Mutating a nanobody against a PadR family transcriptional regulator

The target is a PadR family transcriptional regulator from the Patescibacteria group: MEPFERFKRLNTEGNLWIYILSLGKEEEICDKDIRRLIFEKFSFLPNVFLVKRVLYRLKRNEYIKIGKYKGERAYKTTEKGLRELEEMKRFCHKLLQKV

The starting nanobody, numbered sequentially along the chain like the target: QVQLVESGGGLVQAGDSLRLSCAASGRTSSIIVMGWFRQAPGKERERVASIDADDGDTDYADSVKGRFTISRDNAKRTLYLQMNTLKPEDTAVYYCAAIADDDYDYWGQGTQVTVSS

Structure prediction before any mutation:
């Protein structure tokens, strides 16, 4: 596998939490819409098993809150989740300035 | 809290079909997603197919798309993988997997599928 292809895989599917937290930062996101919204906004399509695994791991650690929105299962990113996303952005910014 | 047992593996020839079953027991109503994974000798385990337990949304690895079909019979608590047009490259141990709302991953012991030319 070429180095850049490996980098893309690790930083899309391999870090799926980034995109789940980003989607839910301003509004509730229905679980059924997650894969479509990731494809539309970030141009990759994670599989159902991976999305469910990451979603519930984020819930367990309180980076998101899962509930119902108009009768559908939905999530929203918590303040803890927002802080994690901001920390990642600062880290990436520093690295990119030195590469 | 969830037990998974695979069956239906075996030795077949290229081009044959085979249907794998996975019997689920225990707190099966807590399952949120199920899937089939496979591992060939010396290779990493890979996802073959997944099914959402709530809405039935499915996805497949590119290598099996159009040939394999995942389905679930909720009344019998059974997950299936219909494998058509089998190839030697499909030779692997196939695992049933589930994630429940308790955040635990559940795995079966696996069933061997061997496809000879």
């Amino acid at each position: 596998m070429e180095p850049f292809e490996r980098f893309k895989r690790l930083n899309t599917e391999g870090n799926l939490w980034i995109y789940i937290l980003s989607l839910g930062k301003e509004e509730e996101i229905c679980d059924k819409d997650i894969r479509r919204l990731i494809f539309e906004k970030f141009s990759f399509l994670p599989n159902v098993f991976l999305v469910k695994r990451v979603l519930y791991r984020l819930k367990r650690n309180e980076y998101i809150k899962i509930g119902k929105y108009k009768g559908e299962r939905a999530y929203k990113t918590t303040e803890k989740g927002l802080r994690e996303l901001e920390e990642m952005k600062r880290f990436c910014h520093k690295l990119l300035q030195k590469v | 809290q969830v037990q998974l047992v695979e069956s239906g593996g075996g030795l077949v020839q290229a081009g044959d079909s085979l249907r794998l079953s996975c019997a689920a027991s225990g707190r099966t109503s807590s399952i949120i997603v199920m899937g089939w994974f496979r591992q060939a000798p010396g290779k990493e385990r890979e996802r073959v197919a997944s099914i959402d337990a709530d809405d039935g949304d499915t996805d497949y690895a590119d290598s099996v798309k159009g040939r394999f079909t995942i389905s679930r019979d909720n009344a019998k608590r059974t997950l299936y993988l219909q494998m058509n047009t089998l190839k030697p490259e499909d030779t692997a141990v196939y695992y049933c997997a589930a994630i429940a709302d308790d955040d635990y991953d559940y795995w079966g012991q696996g069933t061997q599928v061997t496809v000879s030319s």

Every structure and binding change here comes from a computer model, and none has been measured.

1. What happens when the nanobody's CDR2 takes the mutation Asp52 to Glu? Predicted affinity decreases sharply. Asp52 rests against the target's Val48 and forms a salt bridge with its Lys52, whereas the mutant cannot be placed reliably on the target. Glutamate keeps the charge but adds a methylene group, so this site probably has little tolerance for extra length.

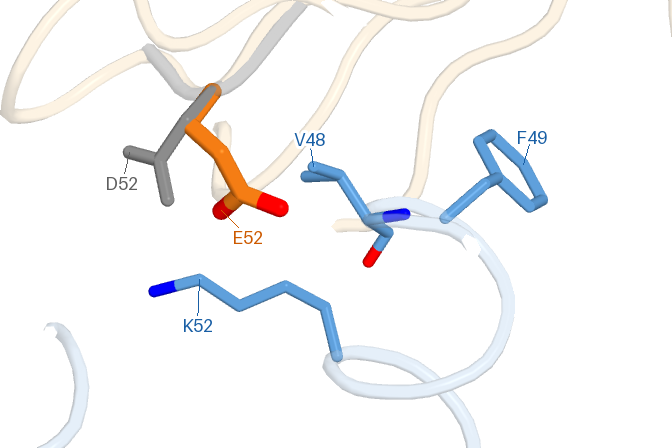
Asp52 to Glu is overlaid on the earlier pose near target Val48, Phe49 and Lys52, with the old side chain gray, the new one orange and target residues blue. Here and below, any dashes link polar atoms that lie close in one sampled model; the text goes by what most predictions agree on, which may be fewer bonds.

2. How does Asp55 to Tyr, also in CDR2, fare? It is predicted to be strongly deleterious. Asp55 only grazes the target's Lys32, yet with tyrosine no dependable binding arrangement emerges. So light a contact explains little, though a bulky ring may be hard to accommodate in this loop.

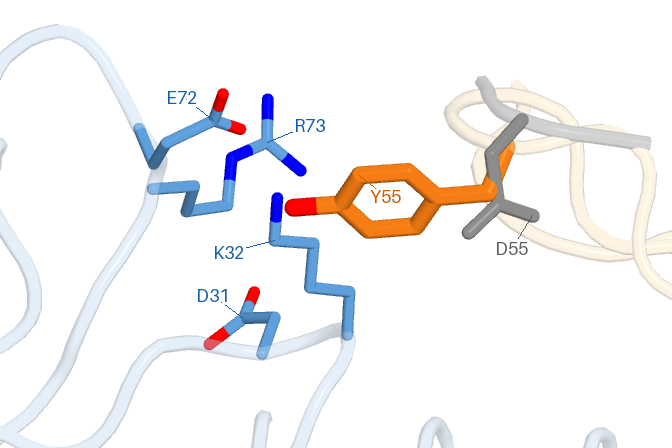
Asp55 to Tyr is overlaid on the earlier pose beside target Asp31, Lys32, Glu72 and Arg73.

3. What about Ser50 to Arg in CDR2? Predicted affinity falls steeply. The small serine lies just within reach of the target's Asn47, Val48 and Phe49, and the mutant's position on the target is uncertain. A long, charged side chain plausibly crowds this largely hydrophobic patch.

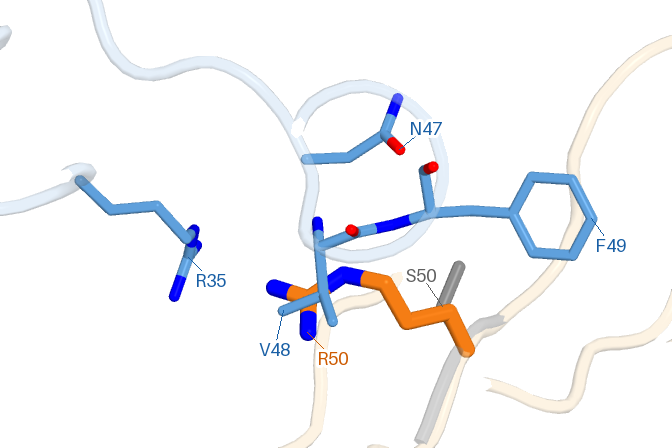
Ser50 to Arg is overlaid on the earlier pose with target Arg35, Asn47, Val48 and Phe49.

4. What comes of pairing Ile32 to Val in CDR1 with Asp59 to Glu in CDR2? The pair is predicted to be highly deleterious. Ile32 lies against the target's Lys52 and Tyr56, while Asp59 contacts its Asn47 and Val48 and hydrogen-bonds to the Val48 backbone. The mutant has no trustworthy placement. Valine may shrink a useful contact and glutamate may overshoot the hydrogen bond, but their effects cannot be separated.

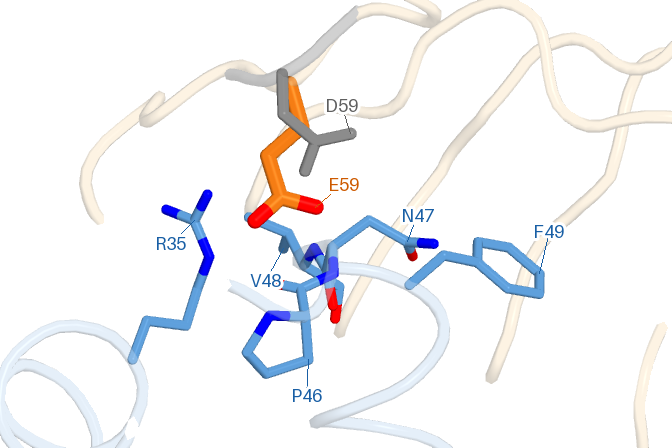
Asp59 to Glu is overlaid on the earlier pose near target Arg35, Pro46, Asn47, Val48 and Phe49.

5. Suppose we combine Met34 to Pro in CDR1 with Ser50 to Ala in CDR2? Predicted affinity again drops a long way, and the complex becomes uncertain. Met34 only brushes the target's Phe49, and Ser50 is similarly light on target residues 47 to 49. Proline could distort the nanobody's backbone, and alanine removes a hydroxyl group, so either might be responsible.

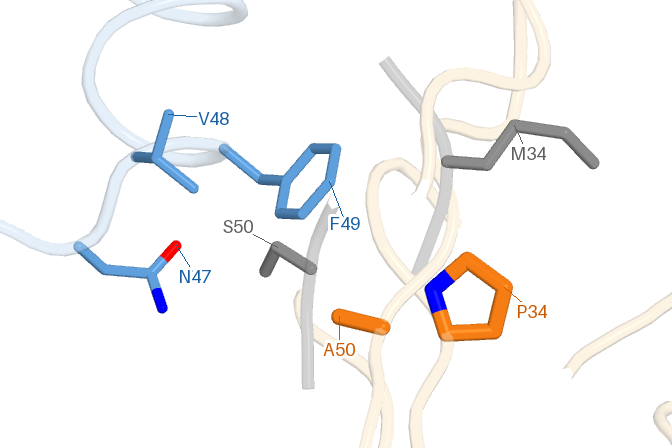
Ser50 to Ala and Met34 to Pro are shown with target Asn47, Val48 and Phe49.

6. What follows from Asp54 to Glu in CDR2 together with Ile99 to Phe in CDR3? Predicted affinity increases, and this mutant replaces the starting design as the current lead. Ile99 contacts the target's Phe49 and Arg53, and Phe99 extends that to Tyr56 and Arg57. Glu54 keeps the salt bridge Asp54 made to target Arg73 but loses the one to Lys52. Elsewhere, the nanobody's Ser50 and Asp52 settle against target Val48 and Lys52 respectively, and its Asp101 gains a backbone hydrogen bond to target Tyr56. A flat ring should suit these aromatic and arginine side chains, although neither mutation can be credited alone.

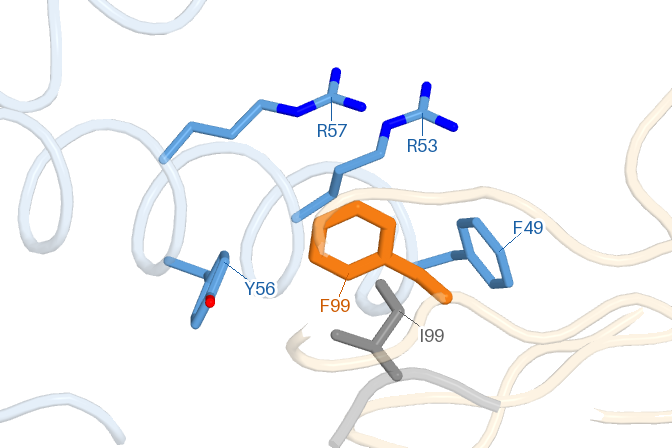
Ile99 to Phe is shown with target Phe49, Arg53, Tyr56 and Arg57.

7. Where does Asp57 to Gln in CDR2 take us? It is predicted to be beneficial and is carried into the current lead. Before the mutation, Asp57 only skims the target's Arg35 and Val48, whereas Gln57 sits firmly against Val48. The nanobody's Glu54 also picks up a salt bridge to target Lys52, and its Asp103 meets target Tyr56. The longer, uncharged side chain probably makes a better neighbor for valine.

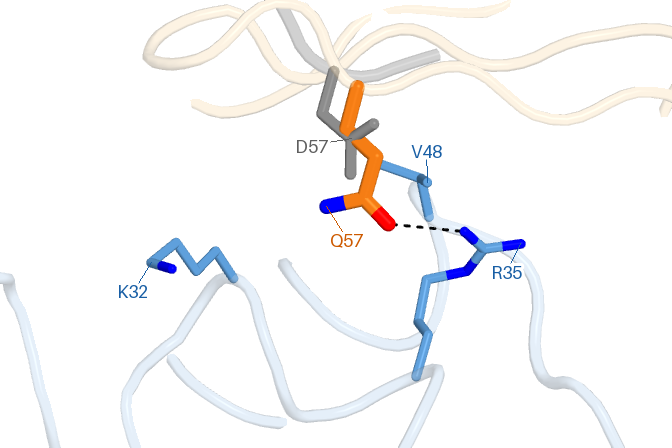
Asp57 to Gln is shown with target Lys32, Arg35 and Val48.

8. How does Asp55 to Ser compare with the current lead? It is predicted to be roughly neutral and is not kept. The faint contact between Asp55 and the target's Lys32 disappears, as does the bridge from nanobody Glu54 to target Lys52. Negative charge therefore seems dispensable at position 55, which suggests that tyrosine's problem was its bulk or shape.

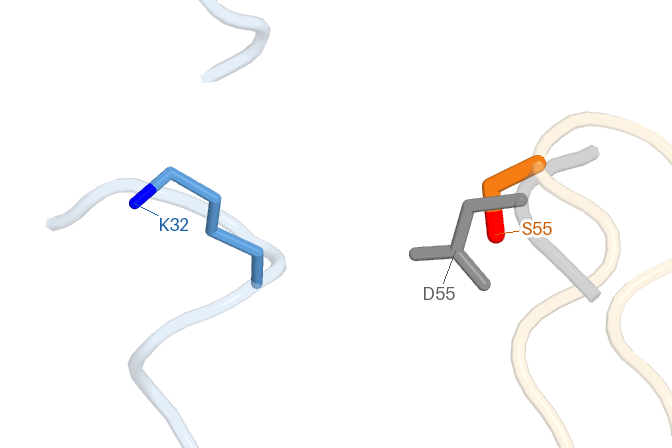
Asp55 to Ser is shown beside target Lys32.

9. What do Ile32 to Met and Gly35 to Tyr do together in CDR1? They bring a large decrease in predicted affinity, with no reliable model of the complex. Ile32 rests on the target's Lys52 and Tyr56, and Gly35 lies at the edge of its Phe49. A tyrosine may not fit where there was no side chain, though the flexible methionine could also contribute.

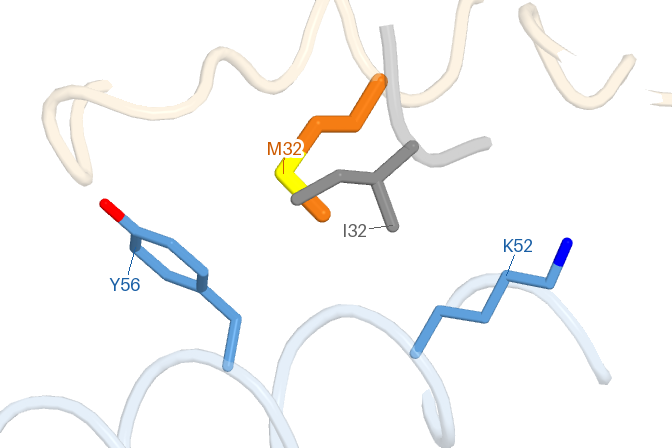
Ile32 to Met is shown with target Lys52 and Tyr56.

10. And if Ile51 to Leu in CDR2 accompanies Asp105 to Gly in CDR3? The combination is predicted to be severely deleterious, leaving the nanobody's placement in doubt. Ile51 hardly reaches the target's Val48, but Asp105 forms a salt bridge with its Arg53. Glycine cannot supply that charge and may loosen the loop, a plausible cause that this pair does not isolate.

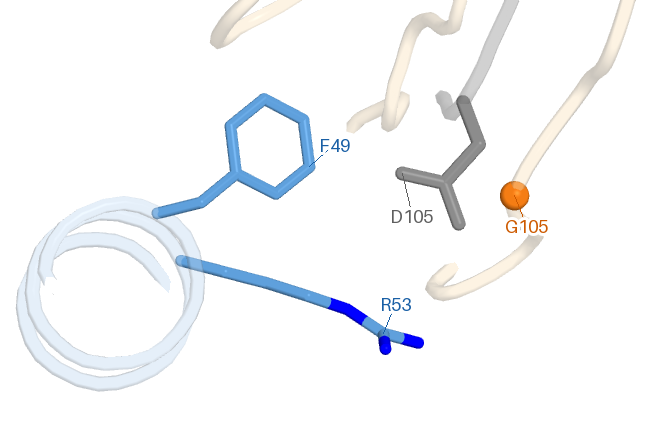
Asp105 to Gly is shown with target Phe49 and Arg53.

11. What is the effect of Thr58 to Ala in CDR2 with Asp102 to Tyr in CDR3? Predicted affinity decreases greatly, and no convincing complex forms in the model. Both original residues are peripheral, with Thr58 grazing the target's Arg35 and Val48, and Asp102 its Tyr56. These contacts do not explain the loss, though loop shape or the removal of an acid near a basic surface may matter.

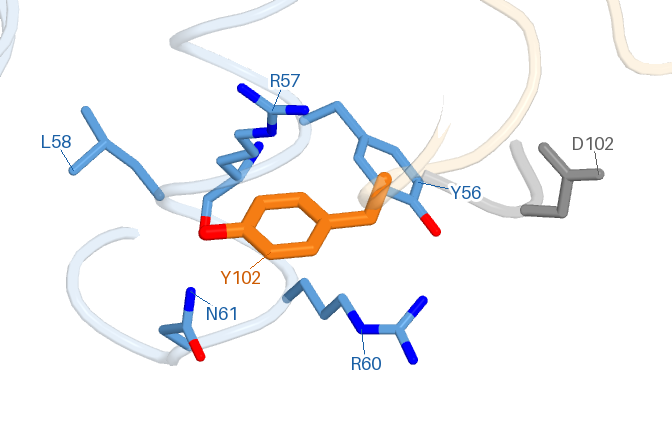
Asp102 to Tyr is overlaid on the earlier pose near target Tyr56, Arg57, Leu58, Arg60 and Asn61.

12. How does CDR3 respond to Ala98 to His plus Phe99 to Pro? This mutant is predicted to bind far more weakly, and its orientation is unresolved. Ala98 has only a marginal contact with the target's Phe49, while Phe99 spans its Phe49, Arg53 and Tyr56. Proline removes the aromatic ring and constrains the backbone, and histidine adds bulk next door, so both could disturb the loop.

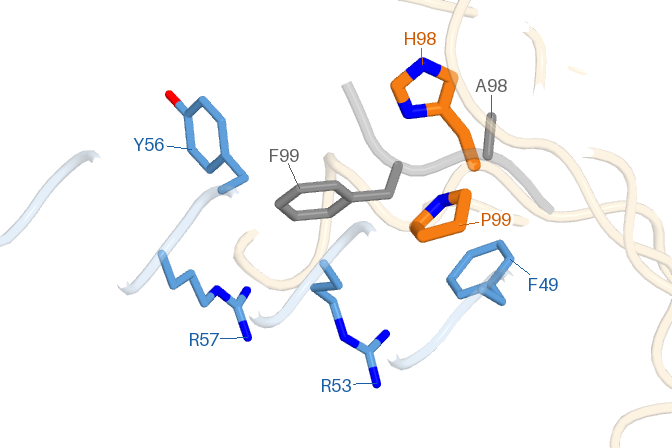
Phe99 to Pro and Ala98 to His are overlaid on the earlier pose with target Phe49, Arg53, Tyr56 and Arg57.

13. What does Val33 to Ile do in CDR1? Predicted affinity decreases substantially. Isoleucine meets the same target residues as valine: Val48, Phe49 and Lys52. However, the nanobody's Ser50 loses its packing against target Val48, and its Ala97 loses target Phe49. Its Asp59 gives up the hydrogen bond to the Val48 backbone and gains a salt bridge to target Arg35. One extra carbon seems to wedge a snug interface apart, and the new bridge does not compensate.

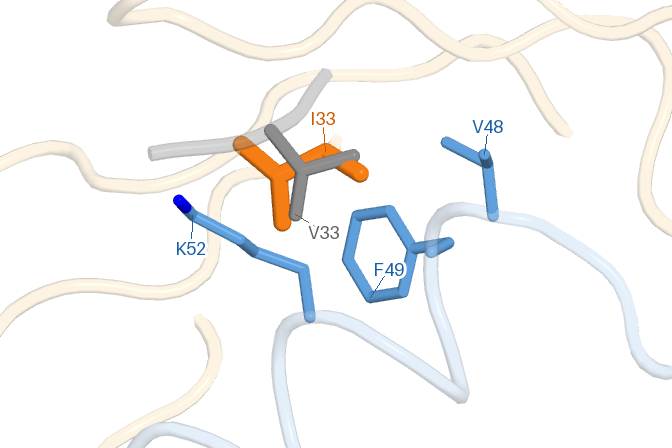
Val33 to Ile is shown with target Val48, Phe49 and Lys52.

14. What results from Asp59 to Gly in CDR2 with Asp103 to Gln in CDR3? A large loss of affinity is predicted. Gly59 merely brushes the target's Val48, losing the aspartate's packing and its hydrogen bond to that backbone. Gln103 still contacts target Tyr56 and Arg60, but a backbone hydrogen bond replaces the salt bridge to Arg57. Nanobody Ser50 trades packing against target Val48 for a hydrogen bond to the Phe49 backbone, and nanobody Glu54 loses its bridge to target Lys52. Either missing carboxylate could account for the decline.

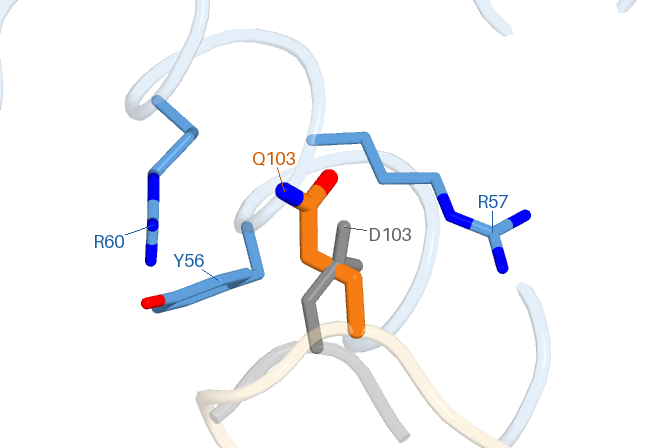
Asp103 to Gln is shown with target Tyr56, Arg57 and Arg60.

15. What about Tyr104 to His in CDR3? Predicted affinity increases, making this mutant the current lead. Neither tyrosine nor histidine keeps a steady contact with the target, so the contacts offer no explanation. An indirect effect on the loop between the nanobody's Asp103 and Asp105 is possible.

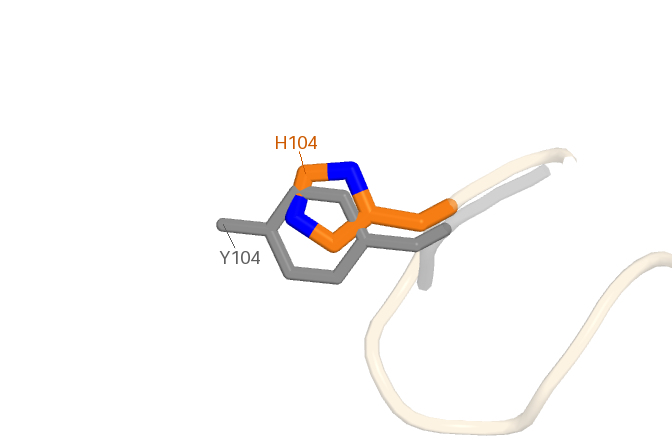
Tyr104 to His is shown with no target residue close enough to be drawn.

16. How do Ile32 to Phe in CDR1 and Asp103 to Val in CDR3 fare? They are predicted to be strongly deleterious, and the mutant finds no dependable position. Ile32 lies against the target's Lys52 and Tyr56, while Asp103 contacts its Tyr56 and forms salt bridges with its Arg57 and Arg60. Valine cannot make those bridges and phenylalanine may be too large, but their shares of the loss are unknown.

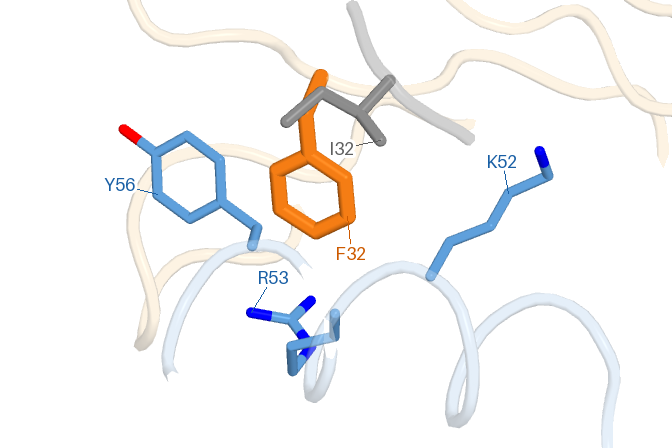
Ile32 to Phe is shown with target Lys52, Arg53 and Tyr56.

The best design overall is mutant 15, which carries Asp54 to Glu, Asp57 to Gln, Ile99 to Phe and Tyr104 to His. It has a confidently modelled interface and a far higher predicted affinity than the start.

Its sequence is: QVQLVESGGGLVQAGDSLRLSCAASGRTSSIIVMGWFRQAPGKERERVASIDAEDGQTDYADSVKGRFTISRDNAKRTLYLQMNTLKPEDTAVYYCAAFADDDHDYWGQGTQVTVSS

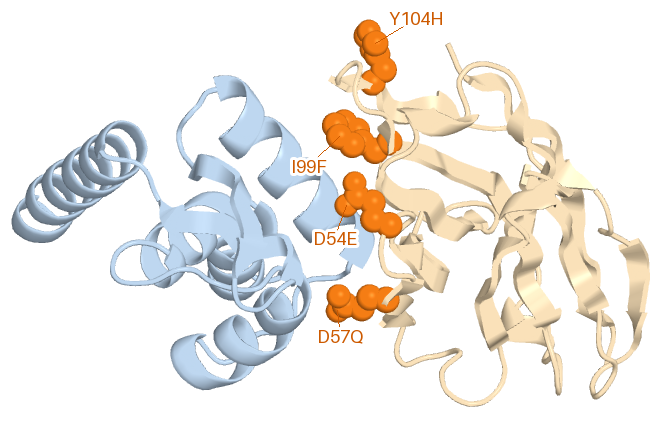
The final complex is shown with the target pale blue, the nanobody pale orange and the side chains that differ from the start as orange spheres.

So what does this target want from a binder? The predictions favor a close-fitting, mostly hydrophobic center over the target's Val48 and Phe49, supplied by the nanobody's Val33, Phe37, Ser50 and Ala97. Nanobody Phe99 extends this surface along the target helix to Arg53 and Tyr56, with Ile32 alongside, although positions 99 and 32 were only ever mutated in pairs.

Around that center, the predictions favor acids facing the target's basic residues. Nanobody Asp52 pairs with target Lys52, Glu54 with Lys52 and Arg73, Asp103 with Arg57 and Arg60, and Asp105 with Arg53. Nanobody Asp59 holds the target's Val48 backbone. Position 57 does better with neutral glutamine, which in the final model rests on target Val48 and hydrogen-bonds to Arg35. Histidine is preferred to tyrosine at nanobody position 104, for unclear reasons.

The predictions argue against adding bulk at nanobody positions 33, 50 and 55, or lengthening Asp52. They also disfavor, less conclusively, prolines at 34 and 99 and the removal of the acids at 59, 103 and 105, since each of those mutations came with another.